The target is a putative transcriptional regulator from Bacillota, possibly a single domain of it.

Target sequence: MTRHKRERFKQLRRAYGTQDKVGAAVGVTGTMIRYIENGNATPSGKLMLKLSFLFDTPVNELFPDVEMEAQSEAVLDALR

Starting antibody Fv, with its heavy chain (HC) and light chain (LC) each numbered sequentially: VH: EVQLVESGGGVVQPGRSLRLSCAASGFTFRNNMMHWVRQAPGKGPEWVAVIAPRRGISHSADSVKGRFTISRDNSFNTLYLQMNSLGPEDTAVYYCARLVESSGSGYPDEDRGFWGQGTLVTVSS VL: QSVLTQPPSVSGAPGQRVTISCTGSSSNIGAGEDVHWYQQLPGRAPKLLIFDDNKRPSGVPDRFSGSKSGTSASLAITGLQTEDEAYYYCQSFDQSINSYVFGGGTKVTVL

Predicted starting complex, target first:
């Protein structure tokens, strides 16, 4: 089963408008929004917060893959 | 049991306005993207509009943009469609729907693709 | 004009296999967008039959199956039964117009 890592992001982006429109709202290209929503790029912390504000949605809902990766790294760090 | 019950359809003259309502029950309405989809007689469905769980984020098909406005009231589990400047091309059964959008995200709700019974809007000159 | 193209009708005898094509473009199915299928009995609202290309909701028999390749998708019905006589619609998303898109529908007739 293939899972879409950032499905909530994609849903909210579709409801907001085109990738170009979202990009303009947060100061990046529509191509960058395409990469972000498809999981091919991880935005900077500041850009994550801009997107969270734009979509009025918590970062962990928009980027569940990033949350999972951060939790795994914290566990490994604690074991060292 | 998921239920979506549309109301507000009827016969109107071209150029007039109509407001559709959809009462939702059996699921957590405020957490779901909601849609209006219409189906003209003898034709396939046509997507009309979507609204996010938060009222400020919505999008409509080009065919109705500027004339139709989707909205919701999460306190009363109700979805709305305000239809202005109606023409004969808007004649259809209008369905309140929860389309499949997040089934691939690992959420287990296979009932996300649910449509009401529809309300008929006839624009007649 | 529907963005997704389906044959207007297909037919088969009871027990046979029928397939319904859903042809899109590089801006929808060809861009990797999921395909969903609905069954519409006369006088009824469409009901979800297949989601995410090939998954069945609870209560849908395994004789219904979906697939996707390139810019097209296909619904297969094996072991055709008289109650399968209905209209079938595919649905996807088109990136170029930022819209949910449907096929024009296929009438399945059981001979």
């Amino acid at each position: 089963m293939t899972r879409h890592k950032r499905e909530r992001f994609k849903q909210l982006r579709r409801a907001y408008g085109t990738q170009d429109k979202v990009g303009a709202a947060v100061g990046v290209t529509g191509t960058m929004i395409r990469y972000i929503e498809n999981g091919n790029a991880t935005p900077s912390g500041k850009l994550m917060l801009k997107l969270s504000f734009l979509f009025d949605t918590p970062v962990n809902e928009l980027f569940p893959d990033v949350e999972m990766e951060a939790q795994s790294e914290a566990v490994l760090d604690a074991l060292r | 049991e998921v239920q979506l019950v549309e109301s507000g359809g009827g016969v109107v003259q071209p150029g007039r306005s109509l407001r559709l309502s959809c009462a939702a029950s059996g699921f957590t309405f405020r957490n779901n993207m909601m849609h209006w989809v219409r189906q003209a007689p003898g034709k396939g469905p046509e997507w009309v509009a979507v609204i996010a769980p938060r009222r400020g984020i919505s999008h409509s098909a080009d065919s109705v943009k500027g004339r139709f406005t989707i909205s919701r009231d999460n306190s009363f589990n109700t979805l709305y469609l305000q239809m202005n400047s109606l023409g004969p091309e808007d004649t259809a059964v209008y369905y309140c729907a929860r389309l499949v959008e997040s089934s691939g995200s690992g959420y287990p709700d296979e009932d996300r693709g649910f449509w009401g019974q529809g309300t008929l809007v006839t624009v007649s000159s | 004009q529907s963005v997704l193209t389906q044959p207007p009708s297909v037919s088969g005898a009871p027990g046979q296999r029928v397939t319904i094509s859903c042809t899109g473009s590089s801006s929808n199915i060809g861009a990797g967008e999921d395909v969903h299928w609905y069954q519409q009995l006369p006088g009824r609202a469409p009901k979800l039959l297949i989601f995410d290309d090939n998954k069945r909701p609870s209560g849908v028999p395994d004789r219904f199956s979906g697939s996707k390749s390139g810019t097209s998708a296909s619904l297969a019905i094996t072991g055709l039964q008289t109650e399968d006589e209905a209209y079938y619609y595919c649905q996807s998303f088109d990136q170029s117009i930022n819209s949910y898109v449907f096929g024009g529908g296929t009438k399945v007739t059981v001979l």

Nothing here is measured: the structures are computed, and every effect on binding is a judgment drawn from how a structure prediction model rates the interface.

## Trial 1: HC Ser102→Ala and LC Asn98→Leu

In the starting design, our first template, HC Ser102 in CDR-H3 grazes target Glu7 and Gln11. LC Asn98 in CDR-L3 hydrogen-bonds to target Arg13 and the Arg14 backbone, and rests against Thr18.

Substituting alanine and leucine is expected to hurt, so the template stays. The variant has no reliable pose to inspect. Leucine cannot reproduce the amide's hydrogen bonding, a plausible cost, but the alanine may also contribute.

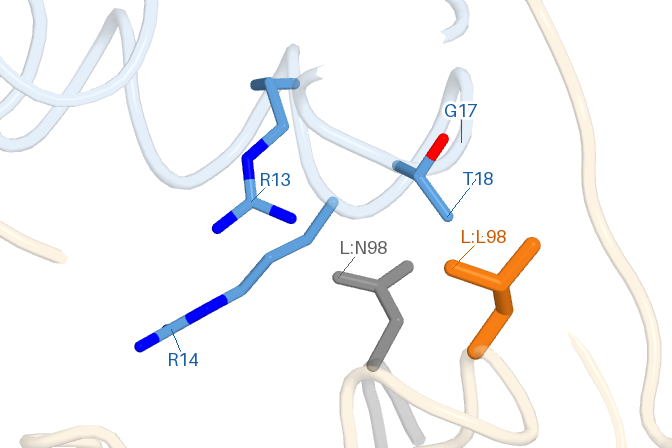
LC Asn98→Leu, with the old side chain in gray, the new one in orange, and target Arg13, Arg14, Gly17 and Thr18 in blue. Throughout, dashed lines are the polar contacts of just the one model drawn; the text follows the consensus of the predictions, so the two can differ.

## Trial 2: HC Gly104→Ser

HC Gly104 in CDR-H3 only brushes target His4. With serine there, predicted binding is essentially unchanged, and glycine is retained. The serine skims target His4 and Glu7, while LC Asn98 gains a hydrogen bond to the target Gly17 backbone. Position 104 seems too peripheral for a small side chain to matter.

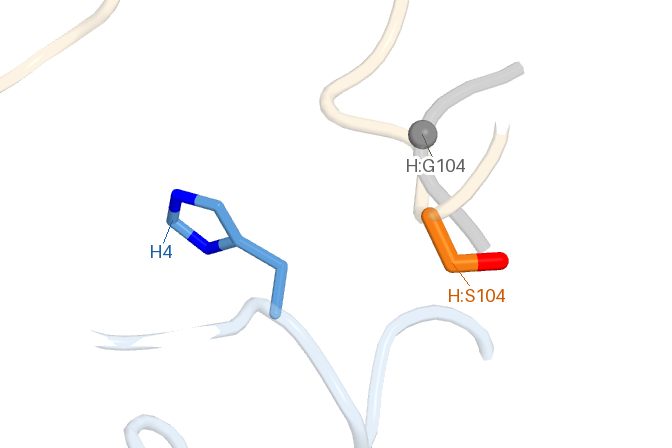
HC Gly104→Ser beside target His4.

## Trial 3: HC Ala52→Trp

HC Ala52 in CDR-H2 makes marginal contact with target Leu12. Tryptophan is predicted to be strongly deleterious and is dropped. No dependable pose emerges, but the likely problem is room: an indole is much larger than the methyl it replaces.

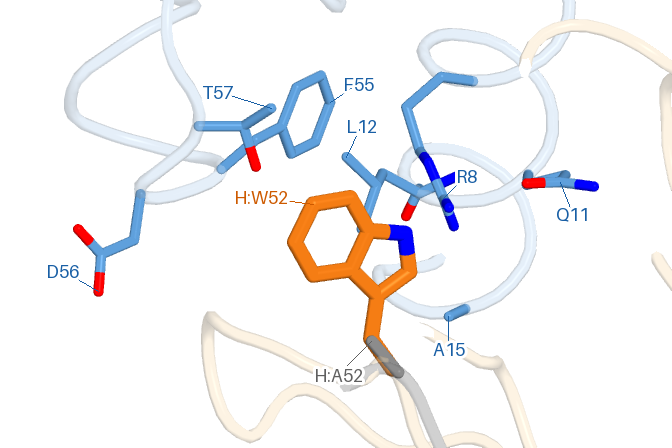
HC Ala52→Trp laid onto the template's pose, among target Arg8, Gln11, Leu12, Ala15 and Phe55.

## Trial 4: HC Arg54→Tyr

HC Arg54 in CDR-H2 lies against target Asp56, forming a salt bridge with it and a hydrogen bond to its backbone. Predicted binding is reduced with tyrosine, and the template stands. The complex cannot be placed with confidence. Tyrosine removes a charge but also brings a rigid, bulky ring, which may fit poorly against this target loop.

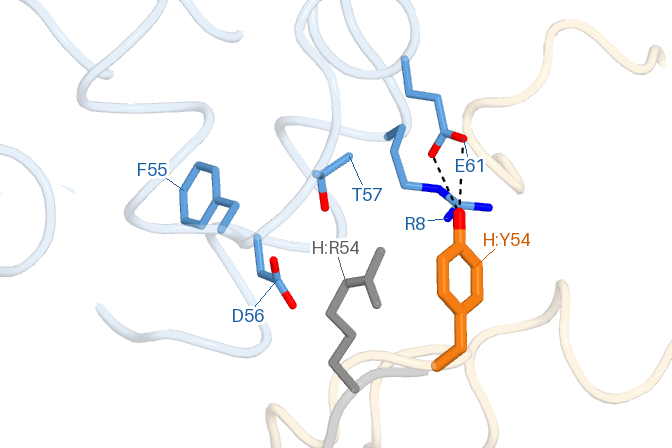
HC Arg54→Tyr near target Arg8, Phe55, Asp56, Thr57 and Glu61.

## Trial 5: HC Ser105→Gln and LC Asn98→Lys

HC Ser105 in CDR-H3 just reaches target His4 and Glu7, while LC Asn98 holds target Arg13, the Arg14 backbone and Thr18. This pair is expected to hurt badly, and neither substitution is kept. There is no trustworthy pose. A longer, positive side chain beside the target's arginines could well be repelled, although the glutamine's share is unknown.

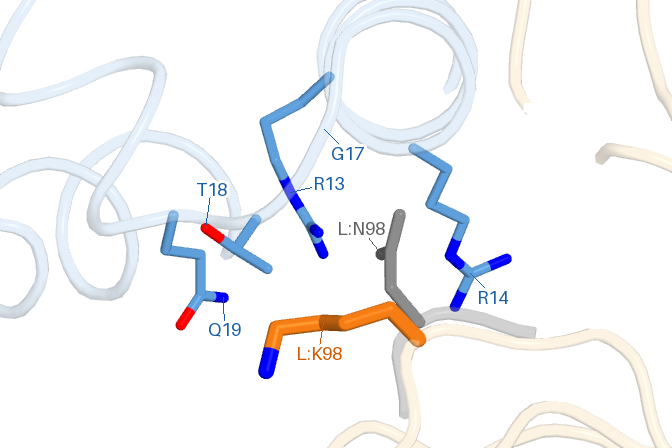
LC Asn98→Lys laid onto the template's pose, with target Arg13, Arg14, Gly17, Thr18 and Gln19.

## Trial 6: HC Val50→Pro and HC Gly104→Ile

HC Val50 in CDR-H2 sits against target Ala15, and HC Gly104 lies at the fringe of target His4. Together the substitutions are predicted to be neutral, leaving the template as it is.

Proline keeps only a light touch on Ala15, and isoleucine finds no steady partner. HC Met33 takes up contact with target Ala15 as HC Ile57 loses it. HC Arg54 gives up its packing and backbone hydrogen bond at target Asp56 and pairs with Glu61, while HC Arg55 forms a salt bridge to Asp56. The gains and losses appear to cancel.

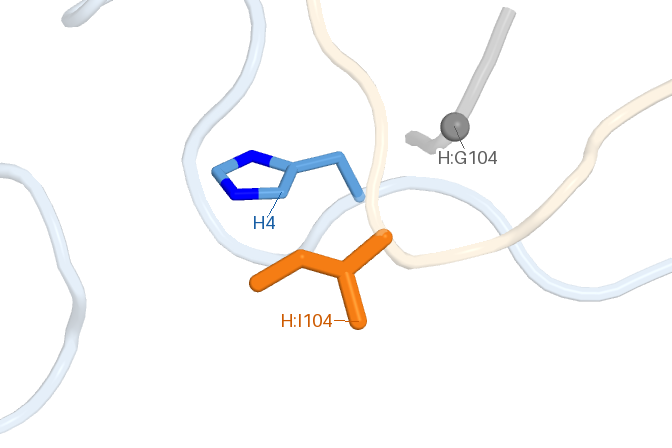
HC Gly104→Ile near target His4, with the old binder laid onto the new pose.

## Trial 7: LC Asn98→Asp

This substitution keeps the shape of LC Asn98, which contacts target Arg13, Arg14 and Thr18, and adds a negative charge. It is predicted to be deleterious, so asparagine stays. No convincing pose results. Despite the nearby arginines, a neutral amide seems preferred, perhaps because a carboxylate cannot donate a hydrogen bond to a backbone carbonyl and is costly to strip of water.

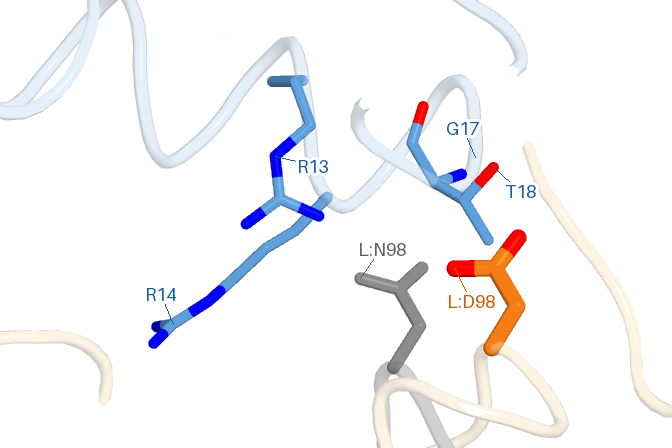
LC Asn98→Asp with target Arg13, Arg14, Gly17 and Thr18.

## Trial 8: LC Asp34→Gln and LC Phe93→Val

LC Asp34 in CDR-L1 grazes target His4, and LC Phe93 in CDR-L3 leans on target Arg14. Predicted binding is reduced, and both substitutions are discarded. Without a reliable pose the cause is uncertain. Valine offers Arg14 less surface than a ring does, and glutamine removes a negative charge near a basic stretch of the target; either could matter.

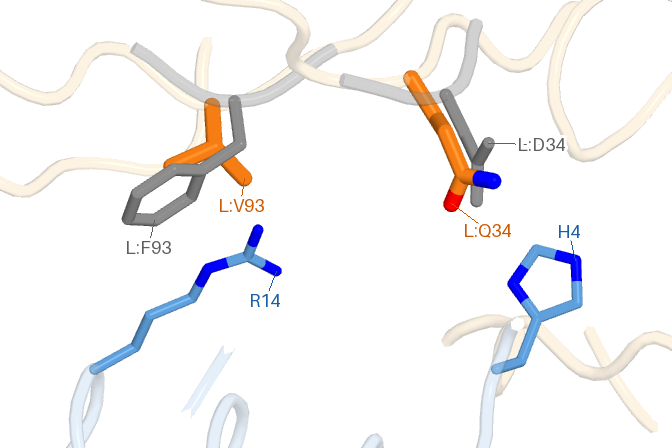
LC Phe93→Val and LC Asp34→Gln with target His4 and Arg14.

## Trial 9: HC Arg54→Leu and HC Ser102→Tyr

HC Arg54 engages target Asp56, while HC Ser102 lightly touches target Glu7 and Gln11. The combination is expected to hurt and is not adopted. The pose is again uncertain. A branched hydrophobe may sit badly against Asp56, or tyrosine may be too large beside the target helix, but the effects cannot be separated.

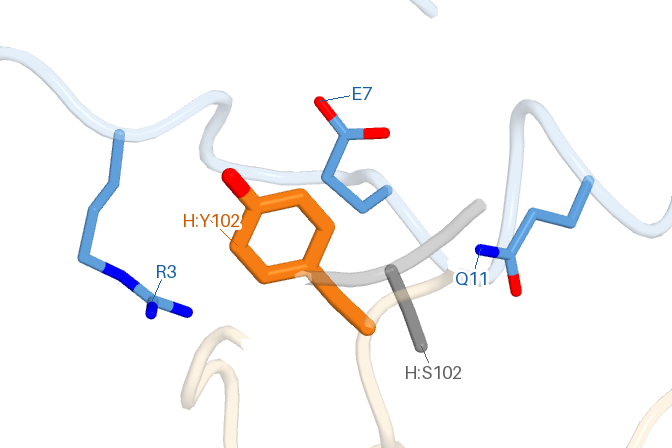
HC Ser102→Tyr near target Arg3, Glu7 and Gln11.

## Trial 10: HC Met33→Val and HC Ser102→Ile

HC Met33 in CDR-H1 rests on target Gln11, and HC Ser102 skims that residue and Glu7. Predicted binding is improved, and the design with both substitutions becomes the template.

Valine preserves the Gln11 contact, while isoleucine lies across target Glu7, Gln11 and Arg14, on successive turns of one helix. HC Arg55 also gains packing and a salt bridge with target Asp56. These polar helix residues have aliphatic stems that a compact hydrophobe can cover. That may explain the gain, though this trial isolates neither substitution.

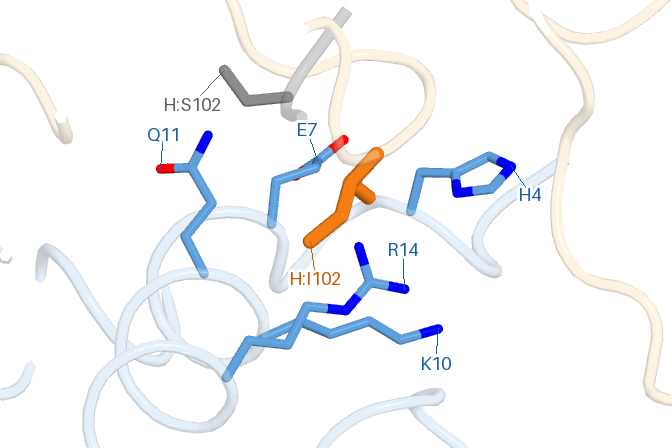
HC Ser102→Ile with target His4, Glu7, Lys10, Gln11 and Arg14, the old binder laid onto the new pose.

## Trial 11: HC Ile57→Tyr

HC Ile57 in CDR-H2 covers a hydrophobic patch formed by target Ala15, Tyr16 and Phe55. Tyrosine is predicted to be neutral, so isoleucine remains. The ring packs only against Tyr16. HC Pro53 gains contact with target Leu12, but HC His59 loses its packing on target Ala15 and HC Arg55 its salt bridge to target Asp56. The patch apparently tolerates an aromatic residue without rewarding it.

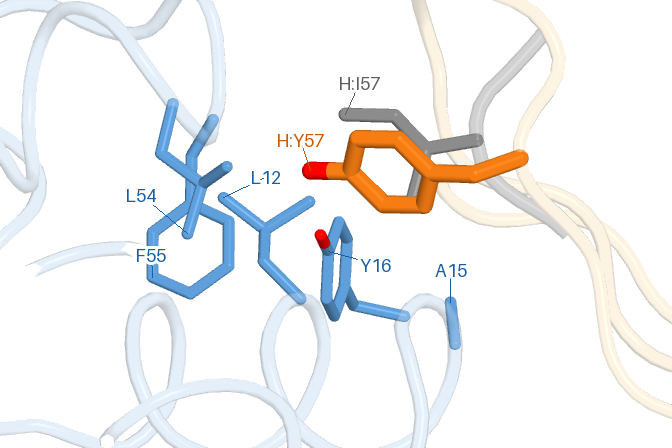
HC Ile57→Tyr with target Leu12, Ala15, Tyr16, Leu54 and Phe55.

## Trial 12: HC Arg54→Gly

In the current template, HC Arg54 hydrogen-bonds to target Thr57 and the Asp56 backbone. Removing its side chain is expected to help greatly, and glycine joins the template.

The pose shifts, with Gly54 itself scarcely touching Asp56. New hydrogen bonds link the HC Arg55 backbone to target Asp56, HC His59 to the target Ala15 backbone, and HC Glu101 to target Gln11. LC Asn98 loses its bonds to target Arg13 and Arg14, so those particular bonds seem dispensable. Glycine's small size and flexibility probably let its neighbours settle against the target, which fits the poor showing of tyrosine here.

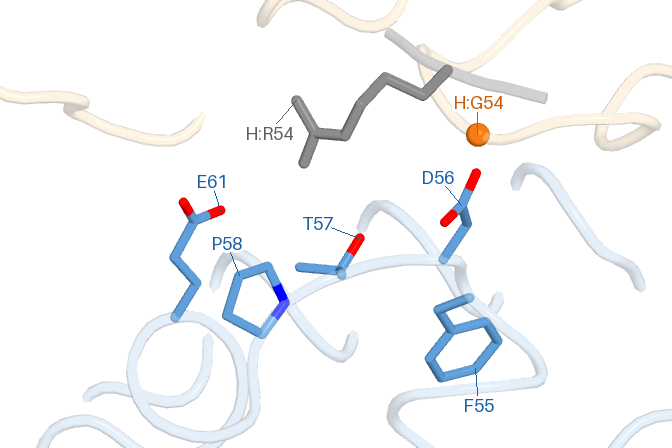
HC Arg54→Gly beside target Phe55, Asp56, Thr57, Pro58 and Glu61.

## Trial 13: LC Asp34→Glu and LC Gln95→Met

LC Asp34 now forms salt bridges with target Lys10 and Arg14. LC Gln95 in CDR-L3 lies along target Thr18 and Gln19 and hydrogen-bonds to the Gln19 backbone. With both replaced, predicted binding is about the same, and the template holds.

The pose moves again. Glutamate keeps only the Arg14 bridge, and methionine merely brushes target Arg13 and Gln19. LC Glu33 trades target Arg13 for Lys10 and escapes the like charge of Glu37. LC Asn98 recovers its bonds to target Arg13 and Arg14, while HC His59 loses its bond to target Ala15. This polar network seems able to swap partners at little net cost.

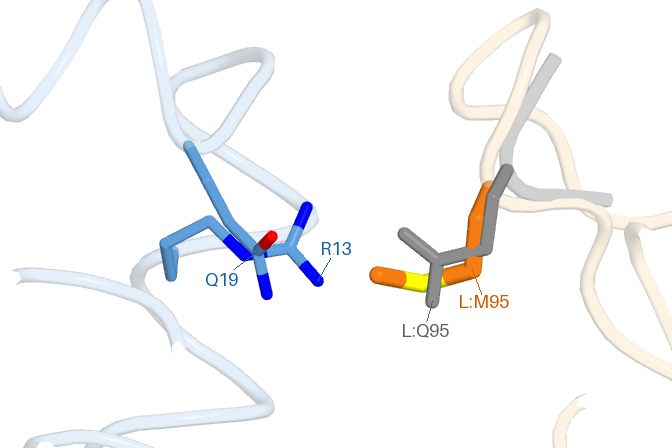
LC Gln95→Met near target Arg13 and Gln19, with the old binder laid onto the new pose.

## Trial 14: HC Ile102→Met

In the template's pose, HC Ile102 presses against target Glu7 and Arg8. Methionine is predicted to be deleterious, and isoleucine is kept. The new side chain retains only the Glu7 contact, and LC Asn98 loses a hydrogen bond to the target Thr18 backbone. Hydrophobicity alone appears insufficient: a stiff, branched side chain probably fits this helix better than a flexible one.

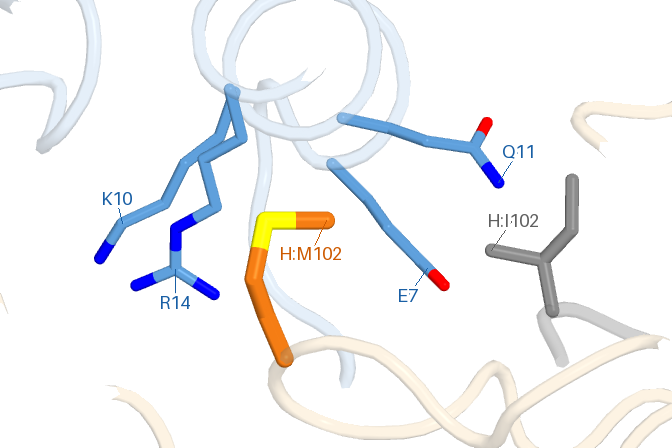
HC Ile102→Met with target Glu7, Lys10, Gln11 and Arg14, the old binder laid onto the new pose.

## Trial 15: HC Gly54→Leu and LC Tyr100→Asn

HC Gly54 hardly touches target Asp56, while LC Tyr100 in CDR-L3 lies against target Arg14 and hydrogen-bonds to the Ala15 backbone. Predicted binding is sharply reduced, and neither substitution goes forward.

Leucine packs against Asp56, but asparagine makes no lasting contact. HC Arg55 loses its backbone hydrogen bond to target Asp56, and HC Ile57 comes away from target Ala15 and Phe55. Renewed bulk at position 54 may displace CDR-H2, and asparagine is probably too short to stand in for tyrosine. Both may contribute.

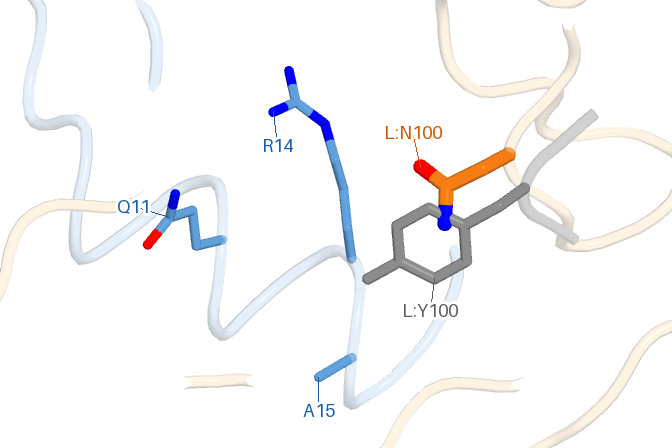
LC Tyr100→Asn with target Gln11, Arg14 and Ala15.

## Trial 16: HC His59→Arg and HC Tyr107→Asn

HC His59 in CDR-H2 touches target Ala15 and hydrogen-bonds to its backbone; HC Tyr107 in CDR-H3 has no consistent target contact. The pair is predicted to be beneficial, and both enter the template.

Arginine hydrogen-bonds to the backbones of target Arg14 and Ala15, while Asn107 still has no steady partner. HC Val33 loses its packing against target Gln11, and HC Glu101 its hydrogen bond there. Carbonyls exposed at a helix's C-terminal end suit a positively charged donor, so arginine offers a plausible explanation, though an indirect effect of Asn107 cannot be excluded.

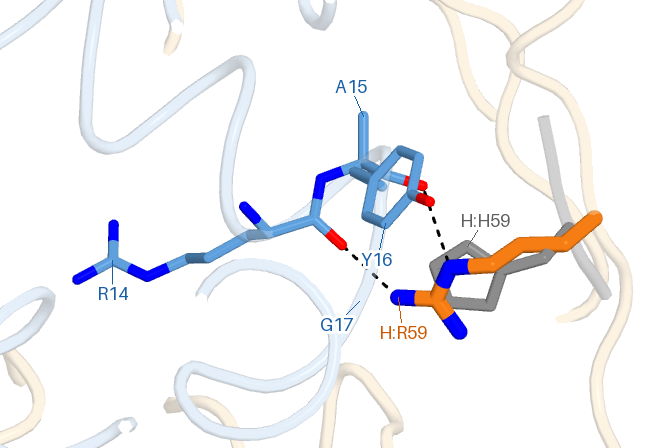
HC His59→Arg with target Arg14, Ala15, Tyr16 and Gly17.

## The final design and what the target wants

The best design is that of trial 16, with predicted binding greatly improved over the start and a confidently modelled interface. It carries HC Met33→Val, Arg54→Gly, His59→Arg, Ser102→Ile and Tyr107→Asn, and its LC is unchanged.

Final sequence: VH: EVQLVESGGGVVQPGRSLRLSCAASGFTFRNNVMHWVRQAPGKGPEWVAVIAPGRGISRSADSVKGRFTISRDNSFNTLYLQMNSLGPEDTAVYYCARLVEISGSGNPDEDRGFWGQGTLVTVSS VL: QSVLTQPPSVSGAPGQRVTISCTGSSSNIGAGEDVHWYQQLPGRAPKLLIFDDNKRPSGVPDRFSGSKSGTSASLAITGLQTEDEAYYYCQSFDQSINSYVFGGGTKVTVL

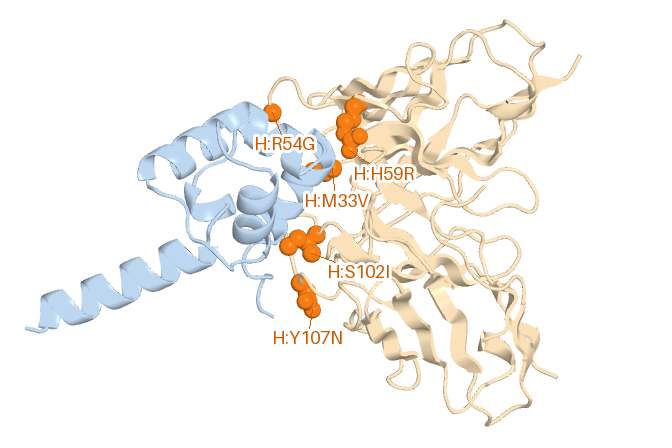
The whole final complex, with the target in pale blue, the binder in pale orange, and side chains that differ from the start as orange spheres.

The predictions favor a binder that grips the target helix from Glu7 to Tyr16, the turn after it, and the region around Asp56. Along the helix they prefer branched isoleucine at HC 102. At its end they favor side chains that can hydrogen-bond to the target backbone, as HC Arg59 and LC Tyr100 do. Hydrophobic HC Val50 and Ile57 cover target Ala15, with Ile57 extending to Tyr16 and Phe55. Glycine is preferred at HC 54, leaving HC Arg55 to engage target Asp56 and Phe53.

On the LC side, the favored design keeps acidic Glu33 and Asp34 facing target Lys10, Arg13 and Arg14, and aromatic LC Phe93 and Tyr100 against target Arg14. The neutral amides of LC Gln95 and Asn98 meet the target around Thr18.

The predictions argue against bulk at HC 52 or 54, methionine at HC 102, and replacing LC Asn98, even with aspartate. Shrinking the LC aromatics also looks unfavorable, although that was tested only alongside other substitutions.